# Swaps in a minibinder against a flavin reductase-like protein

Target, a flavin reductase-like domain-containing protein from Sphingomonadaceae: MFRQSMRRLASSVSVVACLADGEWVGMSATSVTSLTMDPPALLVCVNKQASMAAHLTLGMHFSVNLLNREHEGLSAAFGSSKLRAERFKDGGWAAGSSGVPVMGEALAAIECTVDKMVEYGSHVIVIGRVEEVRMGNEAHPLVYFDGKYR

Starting minibinder, 73 residues: MLLTPADLEGKTDEEAAKAFAEQKDENMIFGDPGVAEKNADLIEDYFVARGYKPTGNNDPNAPMSEIFERVPQ

Computed backbone of the complex, before any changes:
Amino acid sequence: MFRQSMRRLASSVSVVACLADGEWVGMSATSVTSLTMDPPALLVCVNKQASMAAHLTLGMHFSVNLLNREHEGLSAAFGSSKLRAERFKDGGWAAGSSGVPVMGEALAAIECTVDKMVEYGSHVIVIGRVEEVRMGNEAHPLVYFDGKYR
Amino acid sequence: MLLTPADLEGKTDEEAAKAFAEQKDENMIFGDPGVAEKNADLIEDYFVARGYKPTGNNDPNAPMSEIFERVPQ
Repeated sequence: MFRQSMRRLASSVSVVACLADGEWVGMSATSVTSLTMDPPALLVCVNKQASMAAHLTLGMHFSVNLLNREHEGLSAAFGSSKLRAERFKDGGWAAGSSGVPVMGEALAAIECTVDKMVEYGSHVIVIGRVEEVRMGNEAHPLVYFDGKYR
Repeated sequence: MLLTPADLEGKTDEEAAKAFAEQKDENMIFGDPGVAEKNADLIEDYFVARGYKPTGNNDPNAPMSEIFERVPQ
């Protein structure tokens, strides 16, 4: 029942990306939320056992890249290990100021530094202090609702 | 918890499709790209081997025909 209820929370889709031992890695997620402006910060929820979680520790850098409707295929690639080689081919990815992948075609791309981590159950809340924001072209956001992309 | 091929053999195709959709929700909604991603890939392989591909509908209560579609000949 809880999973079913969360599918009704229509949410914009992002790719959260960082460096793993010098390699670009990322995940598609709807668990990104604005937090505060003092300082400008957001949060992301990640399973502690995800390989990416080891690279989202205090002082590490990551990006949040807001997707538009044309990026459904890109989002799907970040959700499948079979498509790992395809993940960064499209979307206009380039190294940001911190070296993390930043998506040029994103609605907005936000570079963050991990400033706090809060563990709960299987997951960690990663609080990112905003370092830099790039605004992209206006487009319809990619939304995940009721188990489908919209 | 990682699934194995033996775990799928105990399921009907409808049960396997439901499990696939649930793993996609774990990945997308709850930020679980490790285990859920691998489990979804295993289940996808099962259906791909049988001539299907995912539709993008990850509603675990949807019938299998809405979660997976037959690849045209």

The site combines hydrophobic target residues (Phe2, Met6, Met27, Tyr144, Tyr149) with basic ones (Arg3, Arg7, Lys82). The binder meets it through its second and third helices, the loop between them, and a later loop around Asp59.

Nothing here is assayed: all structures and effects on binding are model predictions. Each mutant is made from, and compared with, the baseline, meaning the best design so far.

## K24H+D25W

This mutant underperforms in silico. In the baseline, binder Lys24 hydrogen-bonds to the target's Gly79 backbone, while binder Asp25 pairs with target Arg7 and bonds to Tyr144. Tryptophan cannot form that salt bridge, but the mutant's placement is uncertain and either swap could be responsible.

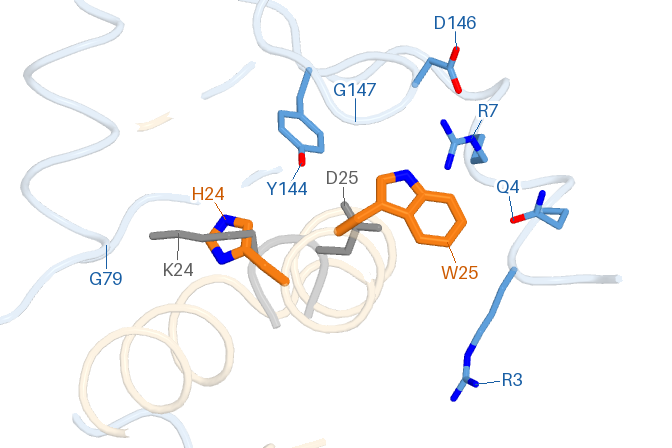
K24H+D25W near target Arg3, Arg7, Gly79 and Tyr144, with old side chains gray, new ones orange and target residues blue. Each close-up shows one of several predicted models, with close polar atoms joined by dashes; the description keeps to bonds found in a majority of the models.

## G31I

The swap is predicted to be harmful. Binder Gly31, in the loop after helix 2, makes a backbone hydrogen bond with target Asn47. No reliable complex emerges with isoleucine, whose branched, nonpolar side chain may fit poorly here.

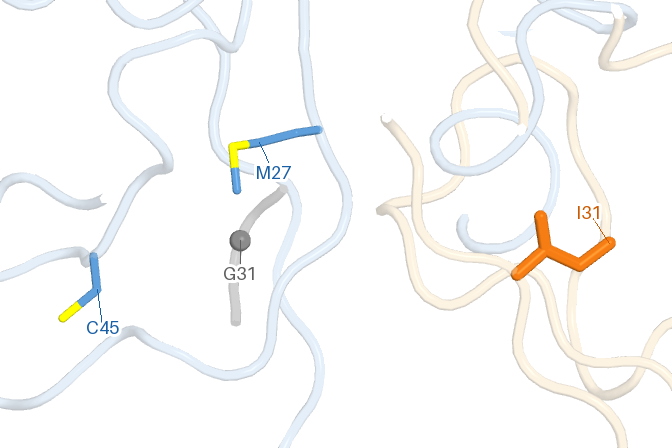
G31I overlaid on the baseline pose, with target Met27 and Cys45.

## E22Q+D25E

The pair is predicted to be neutral. Binder Glu22 and Asp25 both lie against target Arg3. Glutamate at 25 keeps the charge that suits neighboring Arg7, though the model is too unsure to confirm a salt bridge.

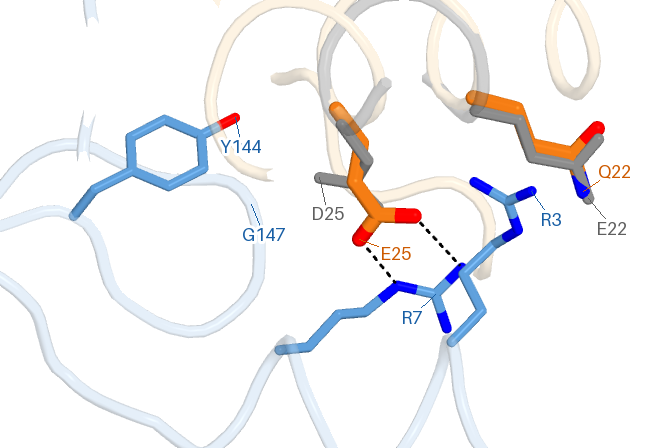
E22Q+D25E with target Arg3, Arg7 and Tyr144.

## D25P+N58D

This combination is inferior by the score. Proline removes binder Asp25's charge and may distort helix 2, while the other swap adds an acid where binder Asn58 meets target Gly147, beside Asp146. Both are plausible costs, but the new contacts are unresolved.

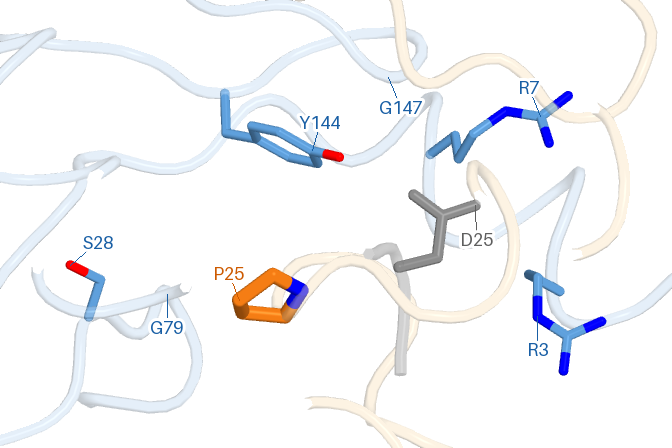
D25P overlaid on the baseline pose, with target Arg3, Arg7 and Tyr144.

## F30I+P33Y

Together these are predicted to be harmless, without improving on the baseline. Binder Ile30 keeps the backbone bond to target His123 but loses phenylalanine's packing on Phe2 and Met6. Like proline, binder Tyr33 touches target Met27; it gives up Ala50, reaches Ser28 and Ala29, and bonds to the Ser28 backbone. A gain and a loss may be cancelling.

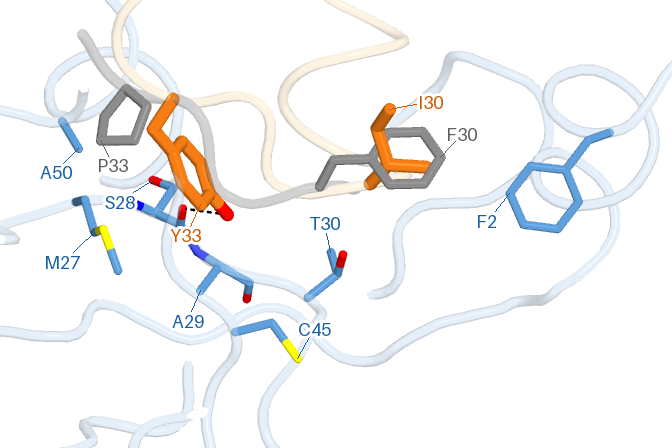
F30I+P33Y with target Phe2, Met27, Ser28, Ala29 and Ala50.

## E37G+N58S

These swaps are predicted to be deleterious. Binder Glu37, on helix 3, lies along the target's Gly79–Ser81 stretch and pairs with Arg87. Glycine removes that side chain and may loosen the helix. With no dependable pose, serine's effect at the binder's contact with target Gly147 remains unknown.

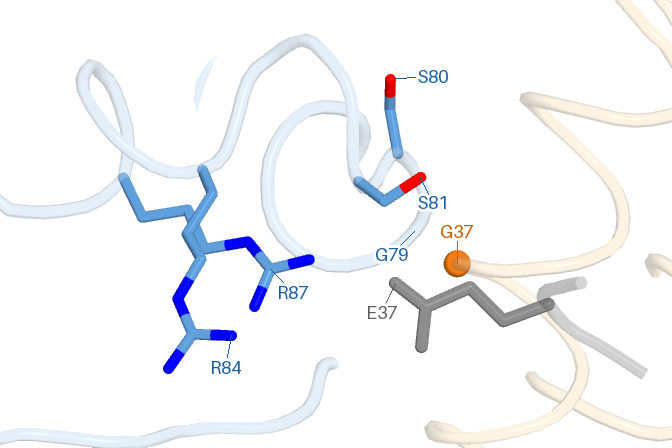
E37G with target Gly79, Ser80, Ser81 and Arg87.

## N27Q+G31F

The double mutant underperforms in silico. Binder Asn27 originally bonds to the target's Gly79 backbone, and binder Gly31 to Asn47. Phenylalanine may suit position 31 as poorly as isoleucine, but the docking is ambiguous and the longer Gln27 could contribute.

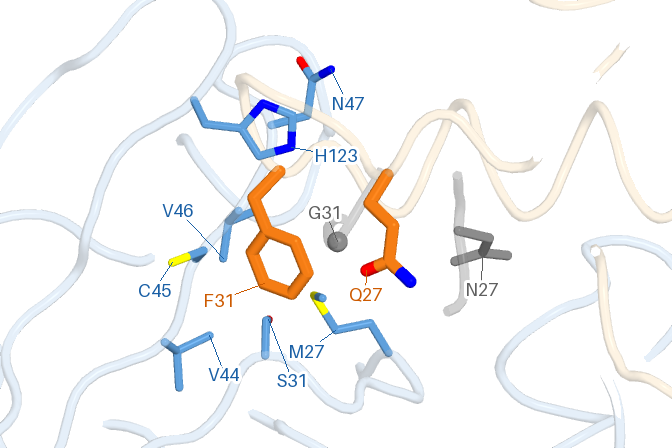
N27Q+G31F overlaid on the baseline pose, with target Met27, Cys45 and Asn47.

## F30R+G31I

The predicted effect is harmful, and the model settles on no clear arrangement. Arginine replaces a binder ring that packs on target Phe2 and Met6, bringing positive charge toward an already basic helix. G31I is unfavorable alone, however, so arginine's own cost is unknown.

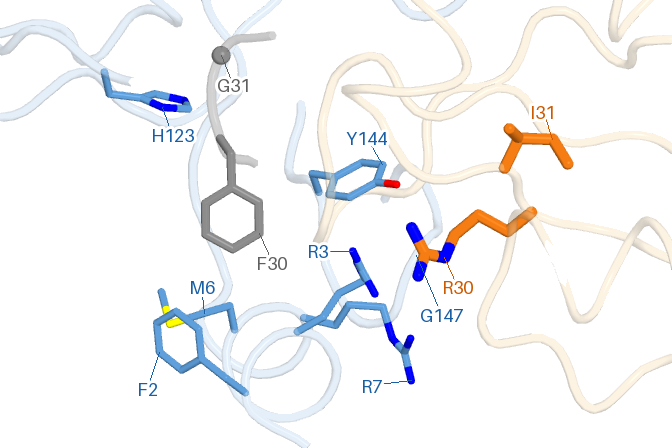
F30R+G31I overlaid on the baseline pose, with target Phe2, Arg3, Met6 and Arg7.

## D59Y

This swap is predicted to be neutral. Binder Asp59 pairs with target Arg7 but also sits near the like-charged Asp146. Removing an attraction and a repulsion together may balance out, although tyrosine's contacts cannot be assigned.

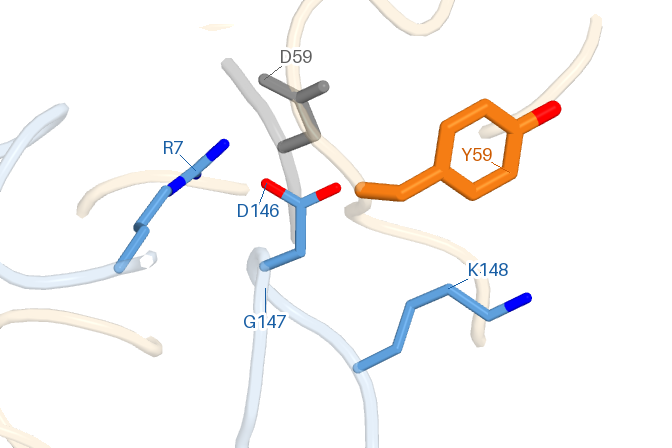
D59Y with target Arg7 and Asp146.

## M28L

Leucine is predicted to be harmless here. It keeps binder Met28's packing on target Ser28, Tyr144 and Tyr149 and the backbone bonds to Thr30, but no longer reaches Val13. Binder Asp59 also loses its salt bridge. The shorter hydrophobe apparently fills enough of the space.

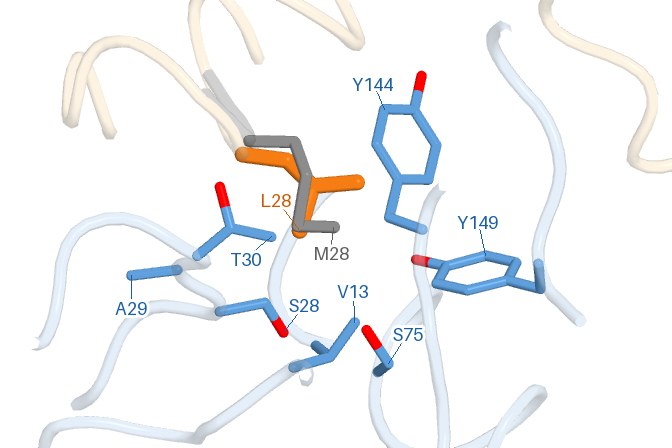
M28L with target Val13, Ser28, Thr30, Tyr144 and Tyr149.

## P33Y+P60E

This mutant is far superior by the score and becomes the baseline. Binder Tyr33 again packs on target Met27 and Ser28 and bonds to the Ser28 backbone. Binder Pro60 merely rested on target Arg7, whereas Glu60 forms a salt bridge with Arg3 and a hydrogen bond with Gln4.

Binder Asp25 and Phe30 also gain contacts with target Arg3, while some helix 3 contacts with target Ser80 and Ser81 disappear. Better charge matching probably helps, but this comparison cannot divide the credit.

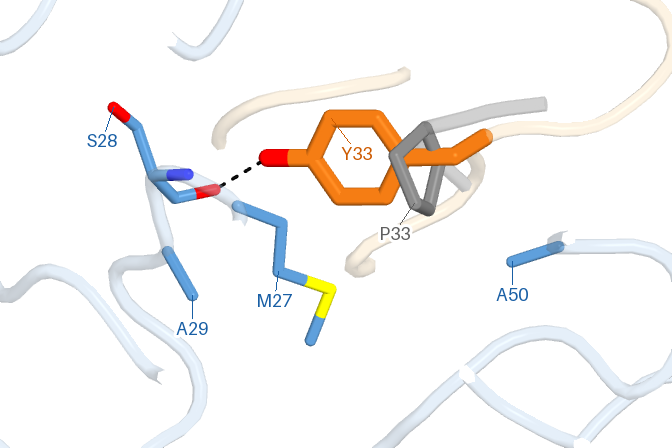
P33Y with target Met27, Ser28, Ala29 and Ala50.

## D41M

The swap is predicted to be strongly deleterious. Binder Asp41 hydrogen-bonds to target Ser81, which methionine only grazes. Further away, binder Asp25 and Phe30 lose their new contacts with target Arg3. This suggests that a small polar contact on helix 3 helps position the whole binder.

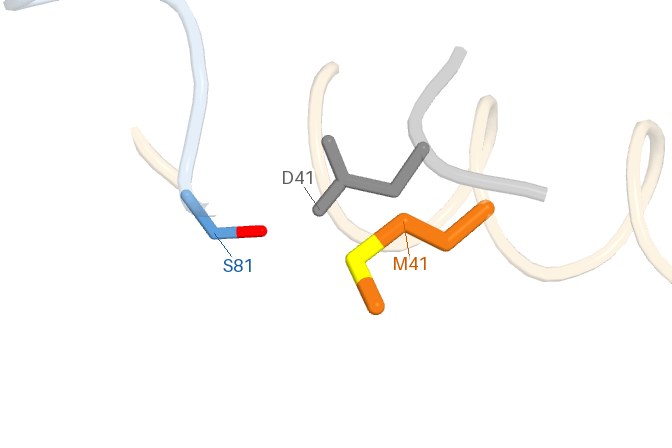
D41M with target Ser81.

## F30Y+E44W

The pair is inferior by the score. Binder Tyr30 keeps target Phe2 and His123 but touches Met6 instead of Arg3. Binder Trp44 still packs on target Lys82, yet lacks glutamate's hydrogen bond to Ser80. Losing an acid beside that lysine is a plausible cost, though neither swap is tested alone.

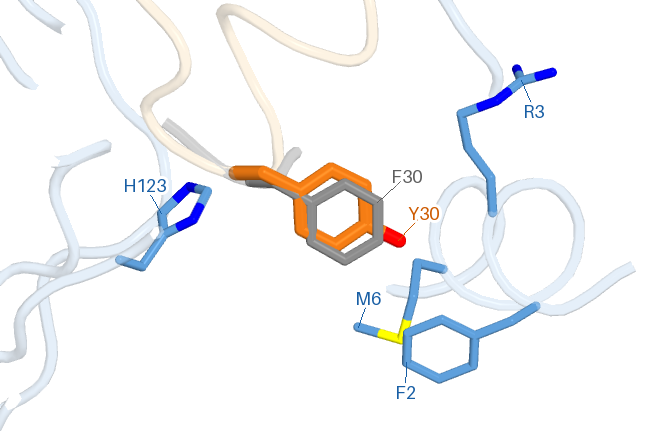
F30Y with target Phe2, Arg3, Met6 and His123.

## D45F+G56D

This mutant underperforms badly in silico. Binder Asp45's salt bridge to target Lys82 disappears, and phenylalanine finds no lasting partner. Neither does Asp56, which replaces a binder glycine that only brushed target Gly147–Tyr149. The lost charge pair may explain part of the drop.

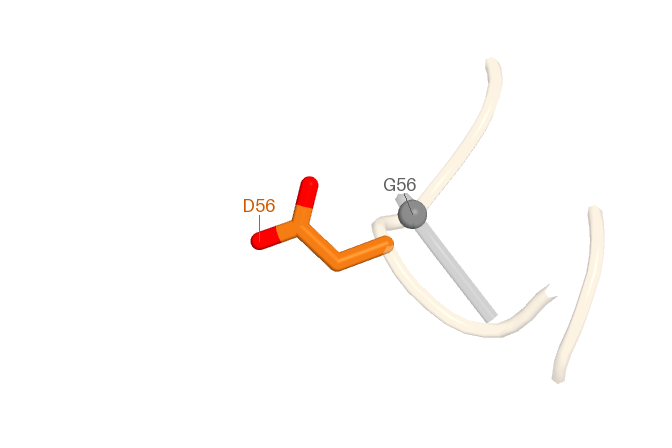
G56D, with the baseline binder overlaid on the new pose and no target residue close enough to draw.

## M28L with Tyr33 and Glu60 present

This time leucine is predicted to be very harmful. Baseline Met28 packs on target Val13, Tyr144 and Tyr149, and the mutant cannot be placed with confidence. The contacts do not explain the difference, but tolerance of a conservative swap evidently depends on the rest of the binder.

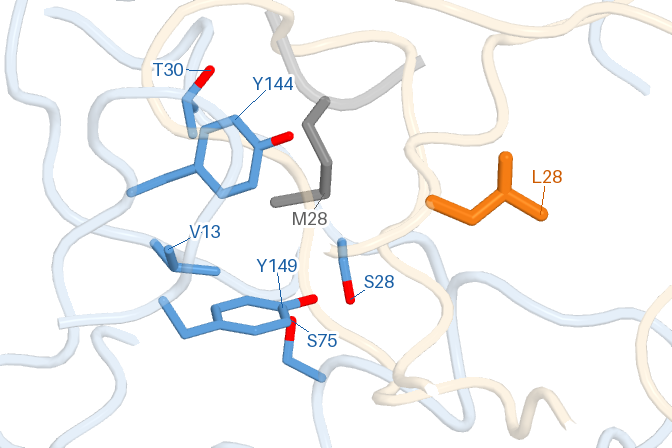
M28L overlaid on the baseline pose, with target Val13, Tyr144 and Tyr149.

## G31Q+G56L

The combination is predicted to be beneficial, and both swaps carry forward. In place of glycine's backbone bond to target Asn47, binder Gln31 hydrogen-bonds to the backbones and side chains of target Thr30 and Ser31 and packs on Cys45. Position 31 can therefore hold a side chain, perhaps best a flexible, polar one.

Binder Leu56 packs on target Glu72 and Tyr149, where glycine offered little and aspartate made no stable contact. Either swap could account for the gain.

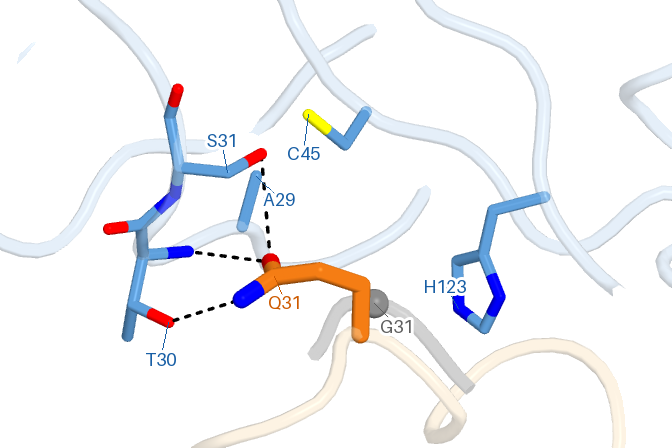
G31Q with target Thr30, Ser31 and Cys45.

## V35T

Threonine outperforms valine in silico by a wide margin, giving a new baseline. Binder Val35, on helix 3, packs on target Asn47, Gln49 and Ala50, yet Thr35 has no persistent target contact. Nearby, binder Ile29 gains a backbone bond to target Thr30, and binder Gln31 shifts its packing from target Ser31 and Cys45 to Ala29. The benefit may come from reseating this segment; direct contacts do not explain it.

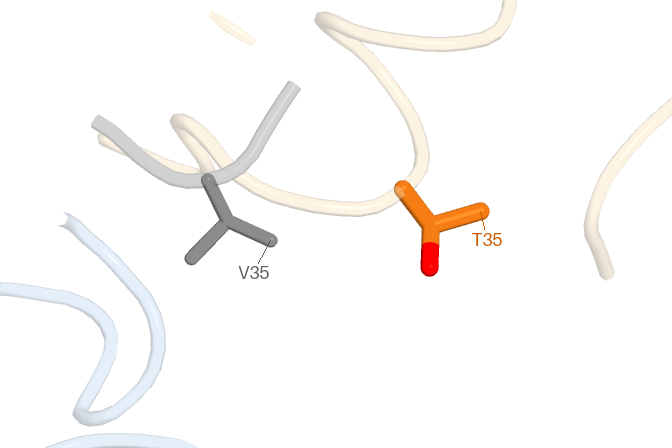
V35T, with the previous binder overlaid on the new pose and no target residue close enough to draw.

## E60P

Restoring proline is predicted to be deleterious, so glutamate stays. Binder Glu60 by now pairs with both target Arg3 and Arg7 and bonds to Gln4, while proline only packs on Arg7. This reversion isolates position 60 and supports a role for its charge, at least in this background.

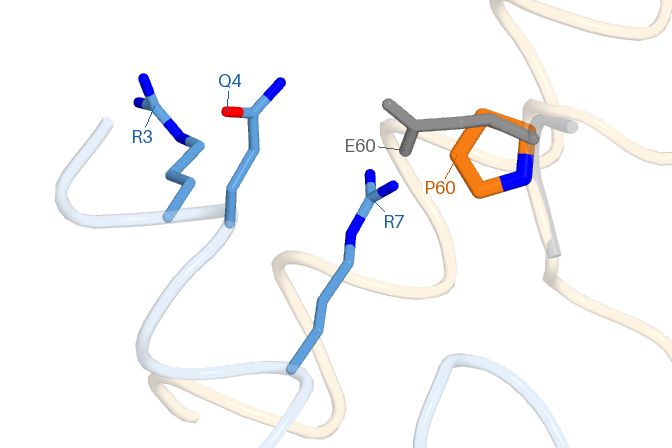
E60P with target Arg3, Gln4 and Arg7.

## The resulting design

The best design carries G31Q+P33Y+V35T+G56L+P60E. It is far superior to the start by the score, with a confidently modelled interface.

Final sequence: MLLTPADLEGKTDEEAAKAFAEQKDENMIFQDYGTAEKNADLIEDYFVARGYKPTLNNDENAPMSEIFERVPQ

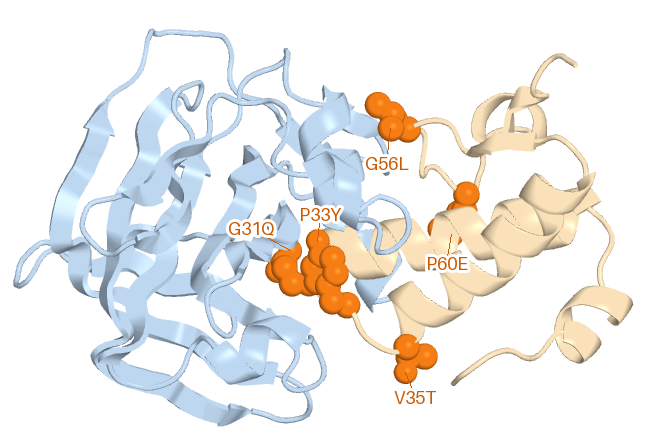
The whole final complex, with the target pale blue, the binder pale orange and side chains that differ from the start as orange spheres.

## What the predictions favor

The predictions favor acids facing the target's basic residues: binder Glu60 and Asp25 at Arg3 and Arg7, and binder Asp41, Glu44 and Asp45 along Ser81 and Lys82. Single swaps support Glu60 and Asp41 most directly, while Asp59 appears replaceable.

The hydrophobic core of the interface uses binder Met28 against target Tyr144 and Tyr149, with binder Ile29 and Phe30 against the target's first helix. Binder Tyr33 adds a ring on target Met27, binder Leu56 reaches target Tyr149, and binder Gln31 bonds to target Thr30 and Ser31, although these three are only tested in pairs. Position 35 favors threonine over valine despite the lost packing.

The swaps to avoid are isoleucine at 31, methionine at 41, proline at 60 and, once Tyr33 and Glu60 are present, leucine at 28. Paired swaps also caution against phenylalanine at 31 and against removing the acids at 25, 37, 44 or 45.